The target was a thioredoxin from the Terrabacteria group, with the sequence: MANILDITDETFASEVLQADTPVLVDFWAPWCGPCRLLGATLDEIATERAGRVKFVKINIDEYQENAMAQRVMMLPTVVLFKGGEAVGRLTGGVPPKLVNDLLDQHVDAAAEAPADAEMPVETASS

The starting design was an 84-residue minibinder, with the sequence: SYEDEMRGMELAGEFIELMMEYMDDPSEENREKLIEQFKKLHRAARKVEDEELRGQIKLLFRLAMALLGIKGAEEIKKFLRENP

Modelled complex:
Amino acid sequence: MANILDITDETFASEVLQADTPVLVDFWAPWCGPCRLLGATLDEIATERAGRVKFVKINIDEYQENAMAQRVMMLPTVVLFKGGEAVGRLTGGVPPKLVNDLLDQHVDAAAEAPADAEMPVETASS
Amino acid sequence: SYEDEMRGMELAGEFIELMMEYMDDPSEENREKLIEQFKKLHRAARKVEDEELRGQIKLLFRLAMALLGIKGAEEIKKFLRENP
């Protein structure tokens, strides 16, 4: 199981905005069933991308300040930060392919990682 | 009922749009629109039974109160006291 760090509004700046690596932030809440499904997806992706992307999650039932700053109004929502700037986001029941596409677009270009483990474009098959 | 759930979702969607408008243009007009939609959504939310939709609506209210500042938040708190 990958280490997705639980953060708060107090630690958001240090863990996300001031991080030296890209950070994927999972905005979630306990009442959100689809958030749990996305969480499992993110655990797998975090394992595959260890060392290149920092994964954090924030419970916005408890911590609303940064959710408001990022205009997170529906759950689940993930936001990718680079250099303290939000560079992409996904909202709703997001399949793994879309998360990987987002990461491929913004993190160390697909040319660095083994591309056959990623599917940056959905291949039409039955 | 299904109709109550659908109405809650529809009003929540409209509320999100008004929140986004307010973030882009925090005028008194947009504040008033958002507060009026809050009241509609609050009344509809009482009939919503789906736990996820109820949680989503409560989140929107928390975000809106943080967004609206003291004047807007006080108006909402007054409405909530009068319409528990």
């Amino acid at each position: 199981m990958a280490n997705i760090l639980d953060i708060t509004d107090e630690t958001f700046a240090s863990e996300v905005l001031q991080a030296d690596t890209p950070v994927l932030v999972d905005f979630w809440a306990p009442w959100c069933g689809p958030c749990r499904l996305l969480g499992a997806t993110l655990d797998e992706i975090a394992t595959e991308r260890a060392g290149r992307v920092k994964f954090v999650k924030i419970n916005i039932d408890e911590y609303q300040e940064n959710a408001m700053a990022q205009r997170v109004m529906m759950l689940p929502t993930v936001v990718l930060f680079k250099g303290g700037e939000a560079v992409g986001r996904l909202t709703g029941g997001v399949p793994p392919k879309l998360v990987n596409d987002l990461l491929d677009q913004h993190v160390d270009a697909a040319a660095e990682a083994p591309a056959d483990a990623e599917m940056p474009v959905e291949t039409a098959s039955s | 009922s299904y109709e109550d759930e659908m109405r809650g979702m529809e009003l929540a969607g409209e509320f999100i749009e008004l929140m986004m408008e307010y973030m882009d243009d925090p005028s008194e007009e947009n504040r008033e629109k958002l507060i009026e939609q809050f009241k509609k959504l609050h009344r509809a939310a009482r009939k919503v039974e789906d736990e996820e939709l109820r949680g989503q609506i409560k989140l929107l209210f928390r975000l809106a109160m943080a967004l609206l500042g003291i004047k807007g938040a006080e108006e909402i708190k007054k409405f909530l006291r009068e319409n528990p």

The site included the target's Trp31, Cys32, Gly33 and Pro34, part of thioredoxin's redox motif. Nearby lay Ile60 and Asp61 in a loop, Gln64, Ala67 and Met68 in a helix, and a further loop from Arg71 to Leu75. The binder met this surface with helices 1 and 3. Helix 1 covered the target's Met73 and Met74 and formed a salt bridge to Arg71, while helix 3 ran from the target's Pro34 and Trp31 to Met68. All structures and effects described here were computed, and none was measured by experiment.

With the binder replacements Gly55→Leu, Leu59→Tyr and Leu60→Ile, predicted binding came out about equal to that of the starting design. All three lay in helix 3. Leu55 rested against the target's Trp31, which glycine had only grazed. Tyr59 gave up the target's Leu75 but reached Met73 and hydrogen-bonded to the backbone of Val72. Meanwhile, the binder's new Ile60 drew back from the target's Met73, and its Leu63 lost that contact altogether. Gains and losses may have cancelled, and the starting design remained the running best.

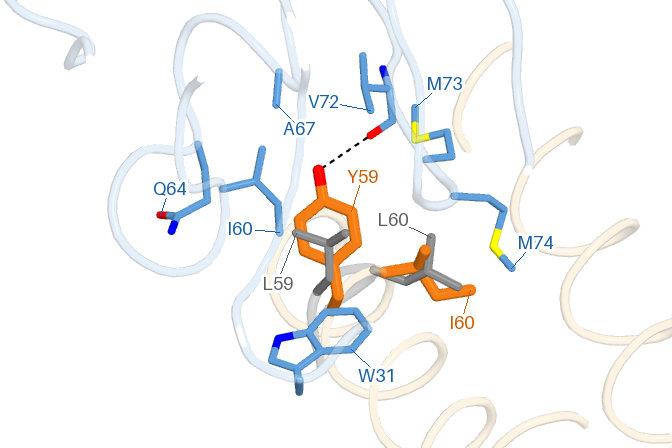
Leu59→Tyr and Leu60→Ile near the target's Trp31, Ile60, Val72 and Met73, with old side chains in gray, new ones in orange and target residues in blue. In every panel, a dashed line is a polar contact in that particular model; the text follows the consensus of the predictions, so the two can differ.

Arg62→Glu was predicted to reduce affinity. This helix 3 arginine had formed a salt bridge with the target's Asp61 and lain against Gln64. The mutant could not be placed reliably on the target, so its contacts were unknown, but exchanging an attractive charge for a repulsive one beside Asp61 was a likely cause. Arginine was retained.

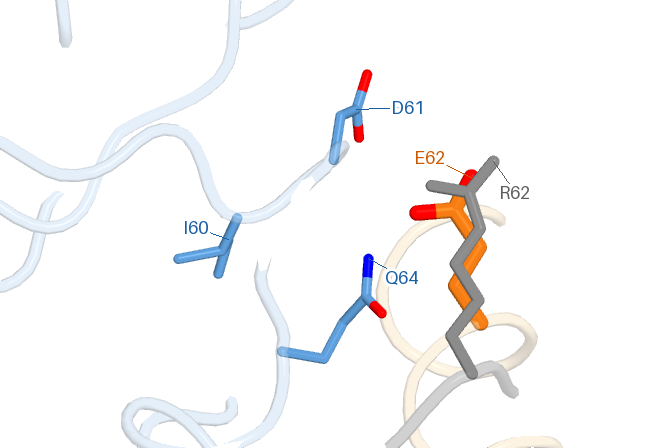
Arg62→Glu beside the target's Ile60, Asp61 and Gln64.

Met20→Asn with Leu59→His was computed to be a gain. In helix 1, Met20 had lain against the target's Met73, whereas Asn20 only brushed Met73 and Arg71. His59 kept leucine's contacts with the target's Trp31 and Ile60, traded Leu75 for Met73, and hydrogen-bonded to the backbone of Val72. An imidazole ring offers both a flat packing surface and polar nitrogens, which plausibly suited this partly polar spot. Tyrosine had made the same bond in a neutral mutant, however, and neither replacement was tested alone. The pair became the running best.

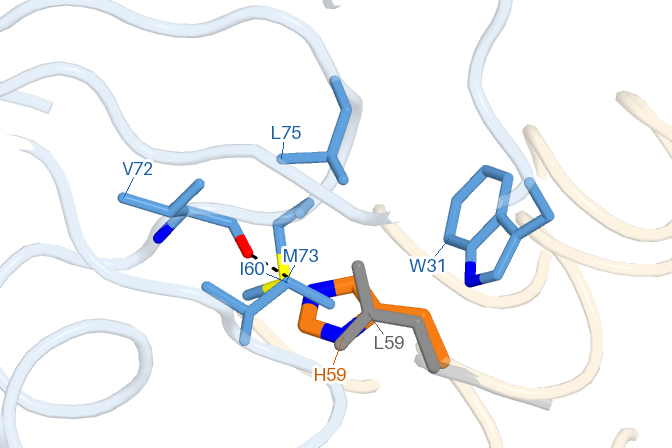
Leu59→His among the target's Trp31, Ile60, Val72, Met73 and Leu75.

The binder bearing Gly13→Gln, Lys33→Arg and Glu52→Thr was predicted to engage the target more tightly than the running best. Binder positions 13 and 33, in helices 1 and 2, had no lasting contact with the target before or after. In helix 3, Glu52 had rested against the target's Pro34, whereas Thr52 hydrogen-bonded to the backbone of Trp31 and Gly33. A short side chain with a hydroxyl is well suited to exposed peptide groups, although the distant replacements might also have helped. All three were carried forward.

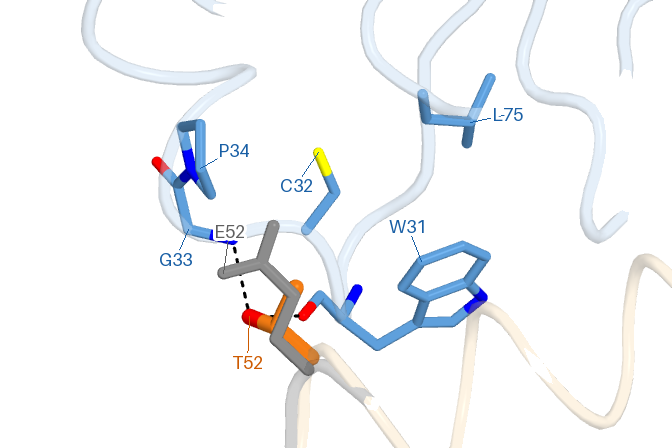
Glu52→Thr beside the target's Trp31, Cys32, Gly33 and Pro34.

With Gly55→Val, modelled binding came out weaker than for the running best. Valine reached the target's Cys32, and the surrounding contacts shifted. The binder's Gln56 and His59 lost Trp31, and its Ile16 lost Met74. New contacts from Lys58 to Trp31 and His59 to Met74, and a hydrogen bond from Asn20 to Arg71, evidently did not compensate. A side chain that branches so close to the backbone may have nudged helix 3 out of position, and glycine stayed.

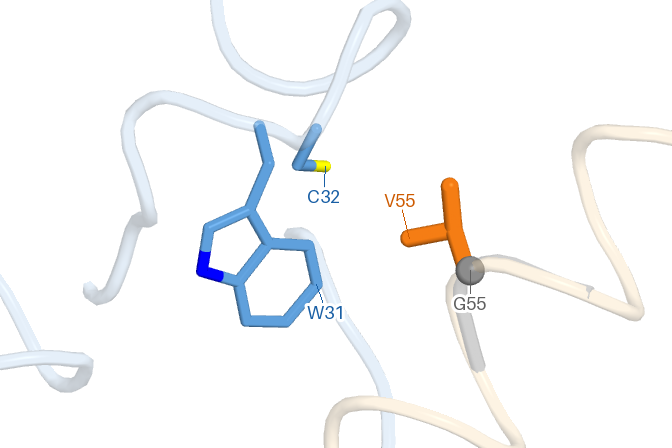
Gly55→Val near the target's Trp31 and Cys32, with the old binder laid onto the new pose.

Met23→Glu, Gln56→Met and His59→Leu together were predicted to reduce affinity sharply, and no dependable pose emerged. In helix 1, Met23 had lain against the target's Arg71 and Met73. Gln56 and His59 had hydrogen-bonded to the backbone of the target's Leu75 and Val72, respectively, which methionine and leucine side chains cannot do. The mutant thus put charge at a largely nonpolar contact while removing polar groups that faced the backbone. The blame could not be divided, and none of the replacements was kept.

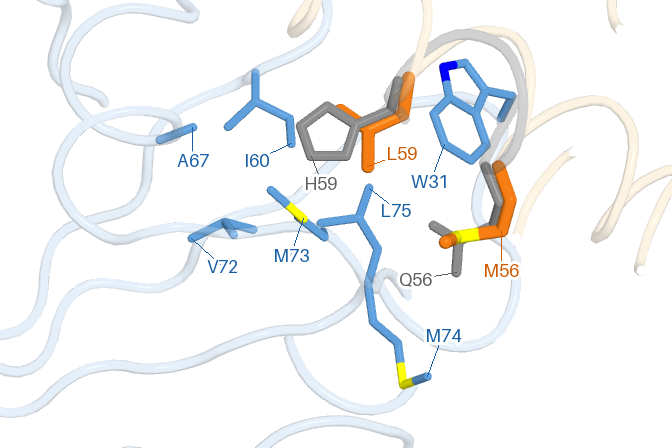
His59→Leu and Gln56→Met near the target's Trp31, Ile60 and the loop from Val72 to Leu75.

Met19→Val was neutral in the calculation. Both side chains touched the target's Met73 from helix 1, suggesting that a smaller hydrophobic group was enough there. The running best kept methionine.

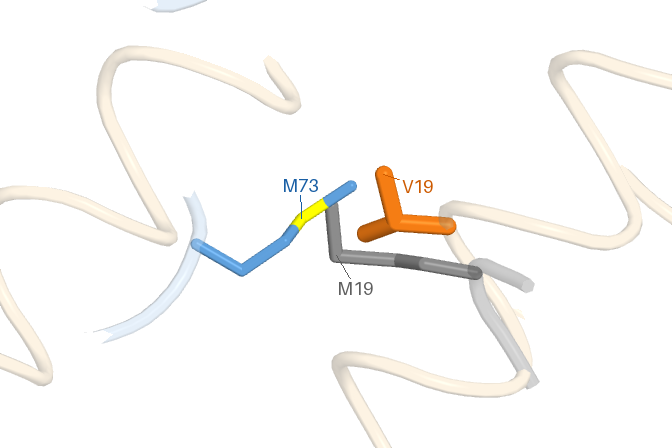
Met19→Val beside the target's Met73.

The binder bearing Gln56→Asn was predicted to hold the target far more tightly than the running best. Asparagine, one methylene shorter, preserved the contacts with the target's Trp31 and Met74 and the hydrogen bond to the Leu75 backbone, and it also nestled against Leu75. Elsewhere, the binder's Met9 reached Met74 and its Asn20 hydrogen-bonded to Arg71, although His59 lost Trp31. The shorter amide probably let the helices settle more snugly while making the same bond with a less flexible side chain. This mutant became the running best.

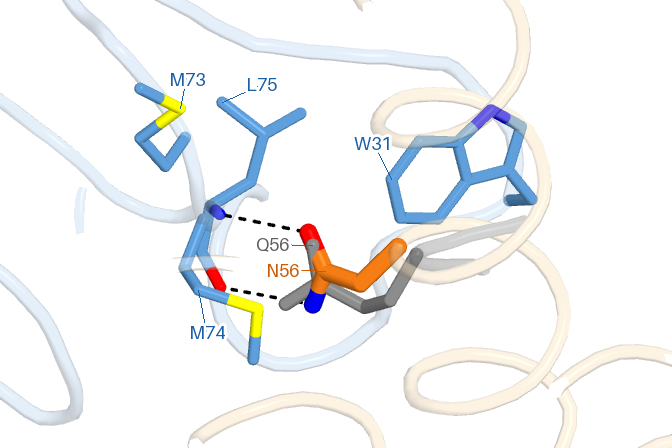
Gln56→Asn among the target's Trp31, Met73, Met74 and Leu75.

With Asn56→His, predicted binding came out weaker. Histidine touched the same target residues and kept the bond to the Leu75 backbone, so its own contacts did not explain the result. However, the binder's Met9 lost the target's Met74, and its Thr52 lost Pro34. The bulkier ring may have loosened the neighboring fit, and asparagine was retained.

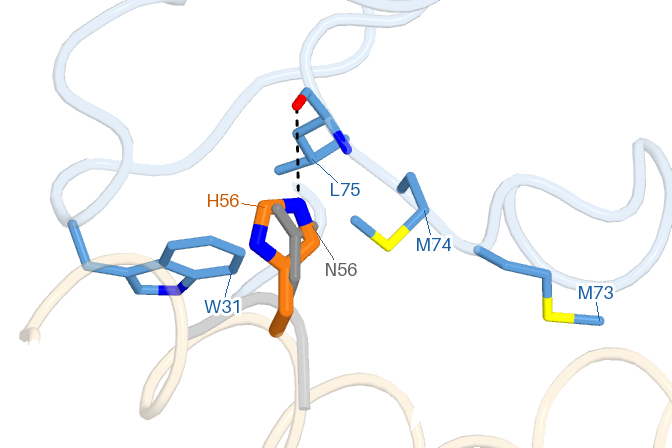
Asn56→His among the target's Trp31, Met73, Met74 and Leu75.

Phe15→Met with Lys77→Arg was classed as neutral for predicted affinity. These positions, in helices 1 and 4, made no persistent contact with the target in either form, and the running best was unchanged.

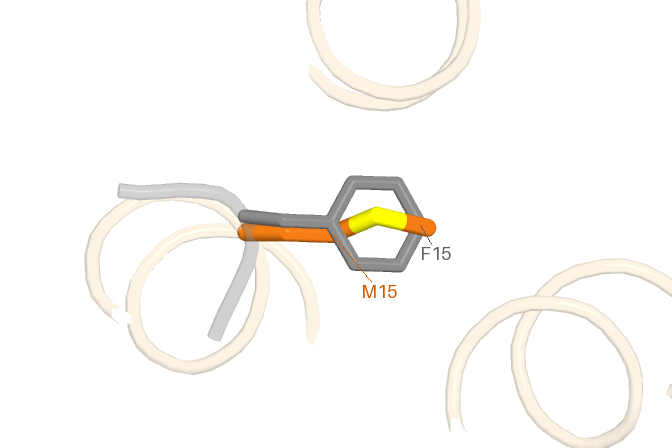
Phe15→Met, with no target residue close enough to be drawn.

For Glu14→Arg with Leu80→Glu, the computed verdict was neutral. One replacement reversed a charge in helix 1 and the other introduced one in helix 4, but neither position engaged the target. Unlike the reversal at position 62, these had no evident partner to repel. Neither was adopted.

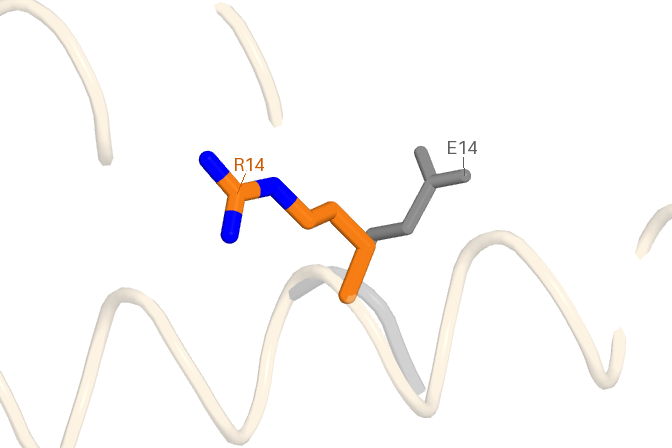
Glu14→Arg, with no target residue near enough to appear.

The binder bearing Glu51→Met, Thr52→Met and Gly55→Leu was predicted to engage the target far less tightly than the running best. Glu51, in helix 3, had lain against the target's Trp31, and Met51 did not. Met52 still touched Pro34 but lacked threonine's hydrogen bond to the Gly33 backbone. Leu55 and His59 gained contact with Trp31, and Leu63 with Gln64, yet this extra packing did not rescue the mutant. Because Leu55 had appeared earlier in a neutral mutant, suspicion fell on positions 51 and 52, though without proof. All three were discarded.

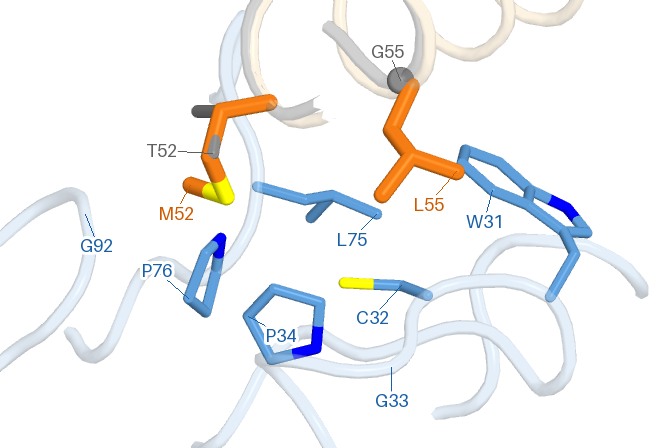
Thr52→Met and Gly55→Leu near the target's Trp31, Gly33, Pro34 and Leu75, with the old binder laid onto the new pose.

With Lys58→Arg and Leu80→Glu, modelled binding came out about equal to that of the running best. Lys58, in helix 3, had made no regular contact, and arginine merely skimmed the target's Trp31. Glu80 again stayed clear of the interface, and the pair was not carried forward.

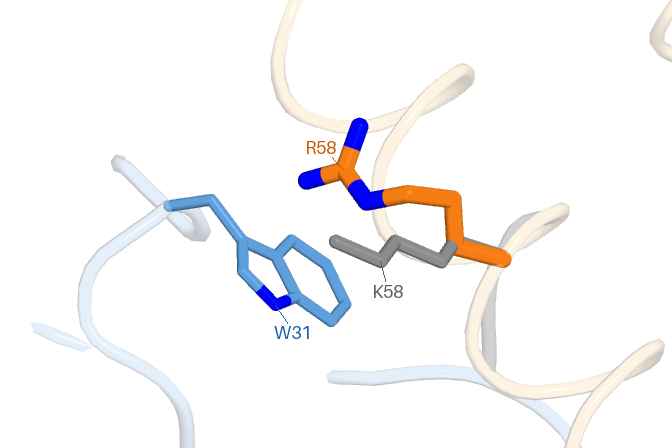
Lys58→Arg beside the target's Trp31.

Asn20→Gln, Glu28→Asp and Thr52→Asn together lowered the predicted affinity. The longer Gln20 lost the hydrogen bond to the target's Arg71 and only brushed that residue and Met73. Asn52 touched Pro34 but did not bond to the Gly33 backbone, while position 28, in helix 2, stayed out of contact. Both new amides could form hydrogen bonds in principle, so reach and geometry probably mattered as well as polarity. The running best stood.

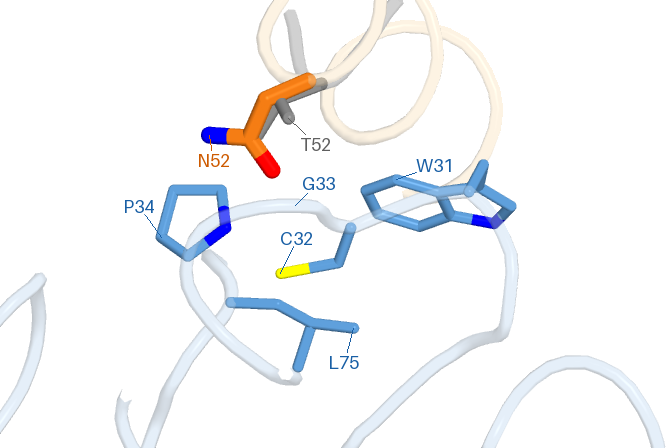
Thr52→Asn beside the target's Trp31, Cys32, Gly33 and Pro34.

His59→Trp was computed to be neutral. The indole kept the hydrogen bond to the target's Val72 backbone and the contact with Ile60, and it left Met73 to reach Gln64, Ala67 and Met68. In exchange, the binder's Asn20 lost its bond to Arg71, Asn56 its packing against Leu75, and Leu67 its contact with Met68. The site accommodated the larger ring, apparently at a cost that offset any benefit, and histidine stayed.

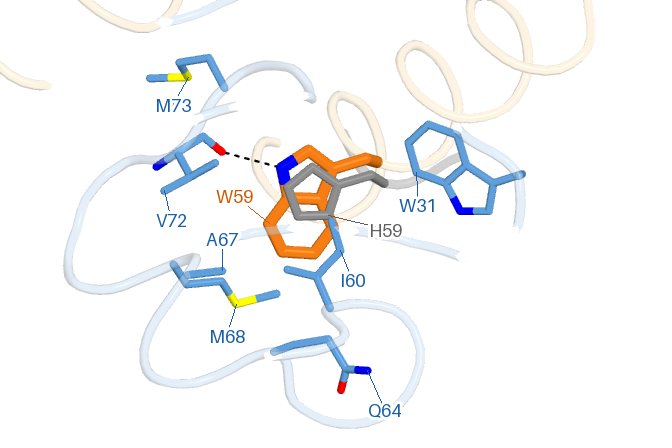
His59→Trp among the target's Ile60, Gln64, Ala67, Met68, Val72 and Met73.

The binder bearing Ala12→Leu was predicted to engage the target about as tightly as the running best. From helix 1, leucine just reached the target's Met74, which alanine had not, but the binder's Met9 lost its contact with that residue. Arg62 also gained contact with the target's Gln64. This looked like an exchange of peripheral contacts, and alanine was kept.

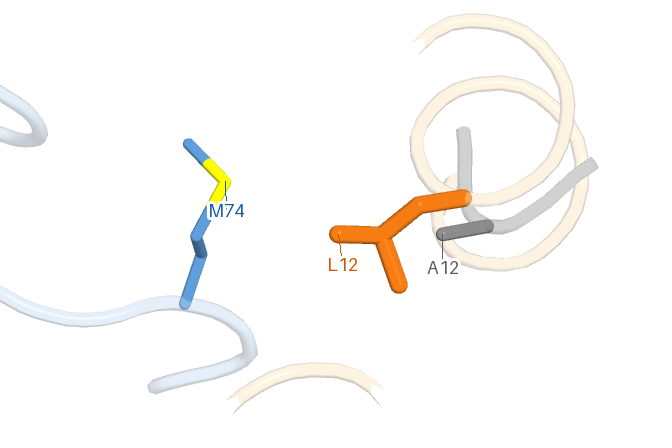
Ala12→Leu beside the target's Met74.

With Met19→Phe, Leu60→Phe and Arg62→His, predicted binding came out far weaker than for the running best. Both phenylalanines kept contact with the target's Met73, with Phe19 also reaching Met68 and Phe60 reaching Met74. The binder's Phe15 joined them against Met73. However, His62 only grazed the target's Gln64, forfeiting arginine's salt bridge and backbone hydrogen bond to Asp61, and Asn20 lost its bond to Arg71. The missing arginine was a plausible cause, given the result with Glu62, although the added rings might also have crowded the interface. The mutant was set aside.

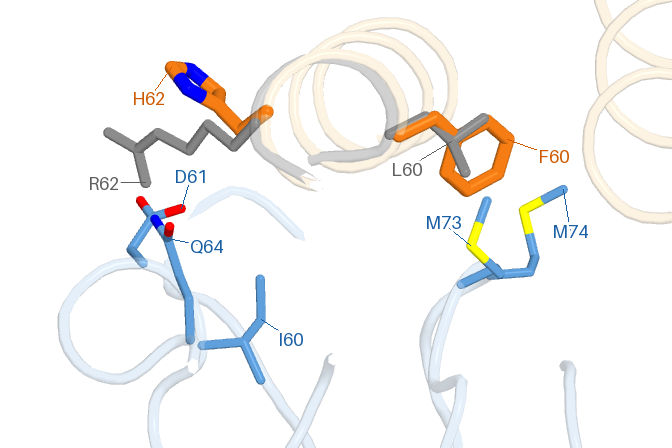
Leu60→Phe and Arg62→His near the target's Ile60, Asp61, Gln64, Met73 and Met74.

Met23→Asp, Glu51→Leu and Gly55→Val together were predicted to reduce affinity greatly, and the mutant had no trustworthy pose. Aspartate put a short, charged side chain where methionine had covered the target's Arg71 and Met73. The other replacements altered residues facing Trp31, and Val55 had already been unfavorable alone. The effect of the acid at position 23 therefore could not be isolated, and none of the three was kept.

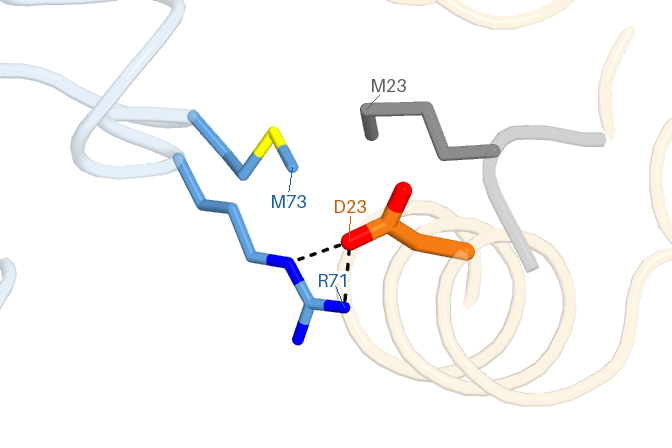
Met23→Asp beside the target's Arg71 and Met73.

The best design overall carried Gly13→Gln, Met20→Asn, Lys33→Arg, Glu52→Thr, Gln56→Asn and Leu59→His. It was predicted to bind far better than the starting design, and its interface was modelled with confidence. Its sequence was: SYEDEMRGMELAQEFIELMNEYMDDPSEENRERLIEQFKKLHRAARKVEDETLRGNIKHLFRLAMALLGIKGAEEIKKFLRENP

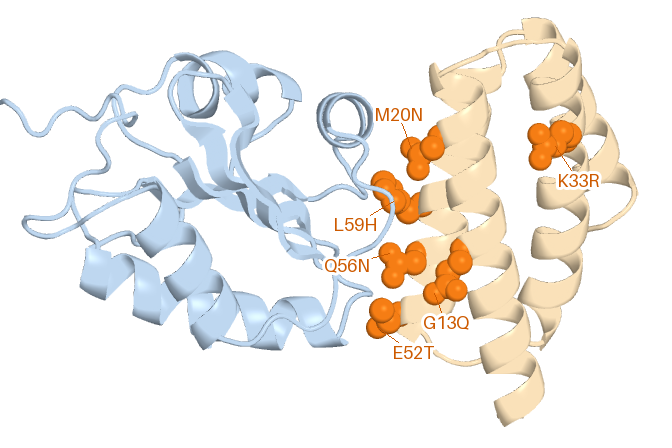
The whole final complex, with the target in pale blue, the binder in pale orange and the side chains that differ from the start as orange spheres.

The predictions favored a binder that combined hydrophobic cover for the target's methionines with well-placed hydrogen bonds to its exposed backbone. The binder's Met9, Ile16, Met19, Met23 and Leu60 covered Met73 and Met74, while Leu63 and Leu67 covered Met68. The clearest preference was for asparagine at position 56, bonded to the target's Leu75 backbone, where it outperformed both glutamine and histidine. Threonine at 52, facing Gly33, and a hydrogen-bonding ring at 59, facing Val72, were also favored, although each arrived with other replacements. At the edges, the binder's Arg62 paired with the target's Asp61, and its Asn20 and Asp24 with Arg71.

The predictions argued against reversing the charge at position 62 and against valine at the tight glycine position 55. Less directly, they disfavored acids at 23 and replacements that removed the backbone hydrogen bonds at 52, 56 and 59. Added hydrophobic bulk brought no predicted gain, even when it made new contacts, and mutants altered only away from the interface changed little.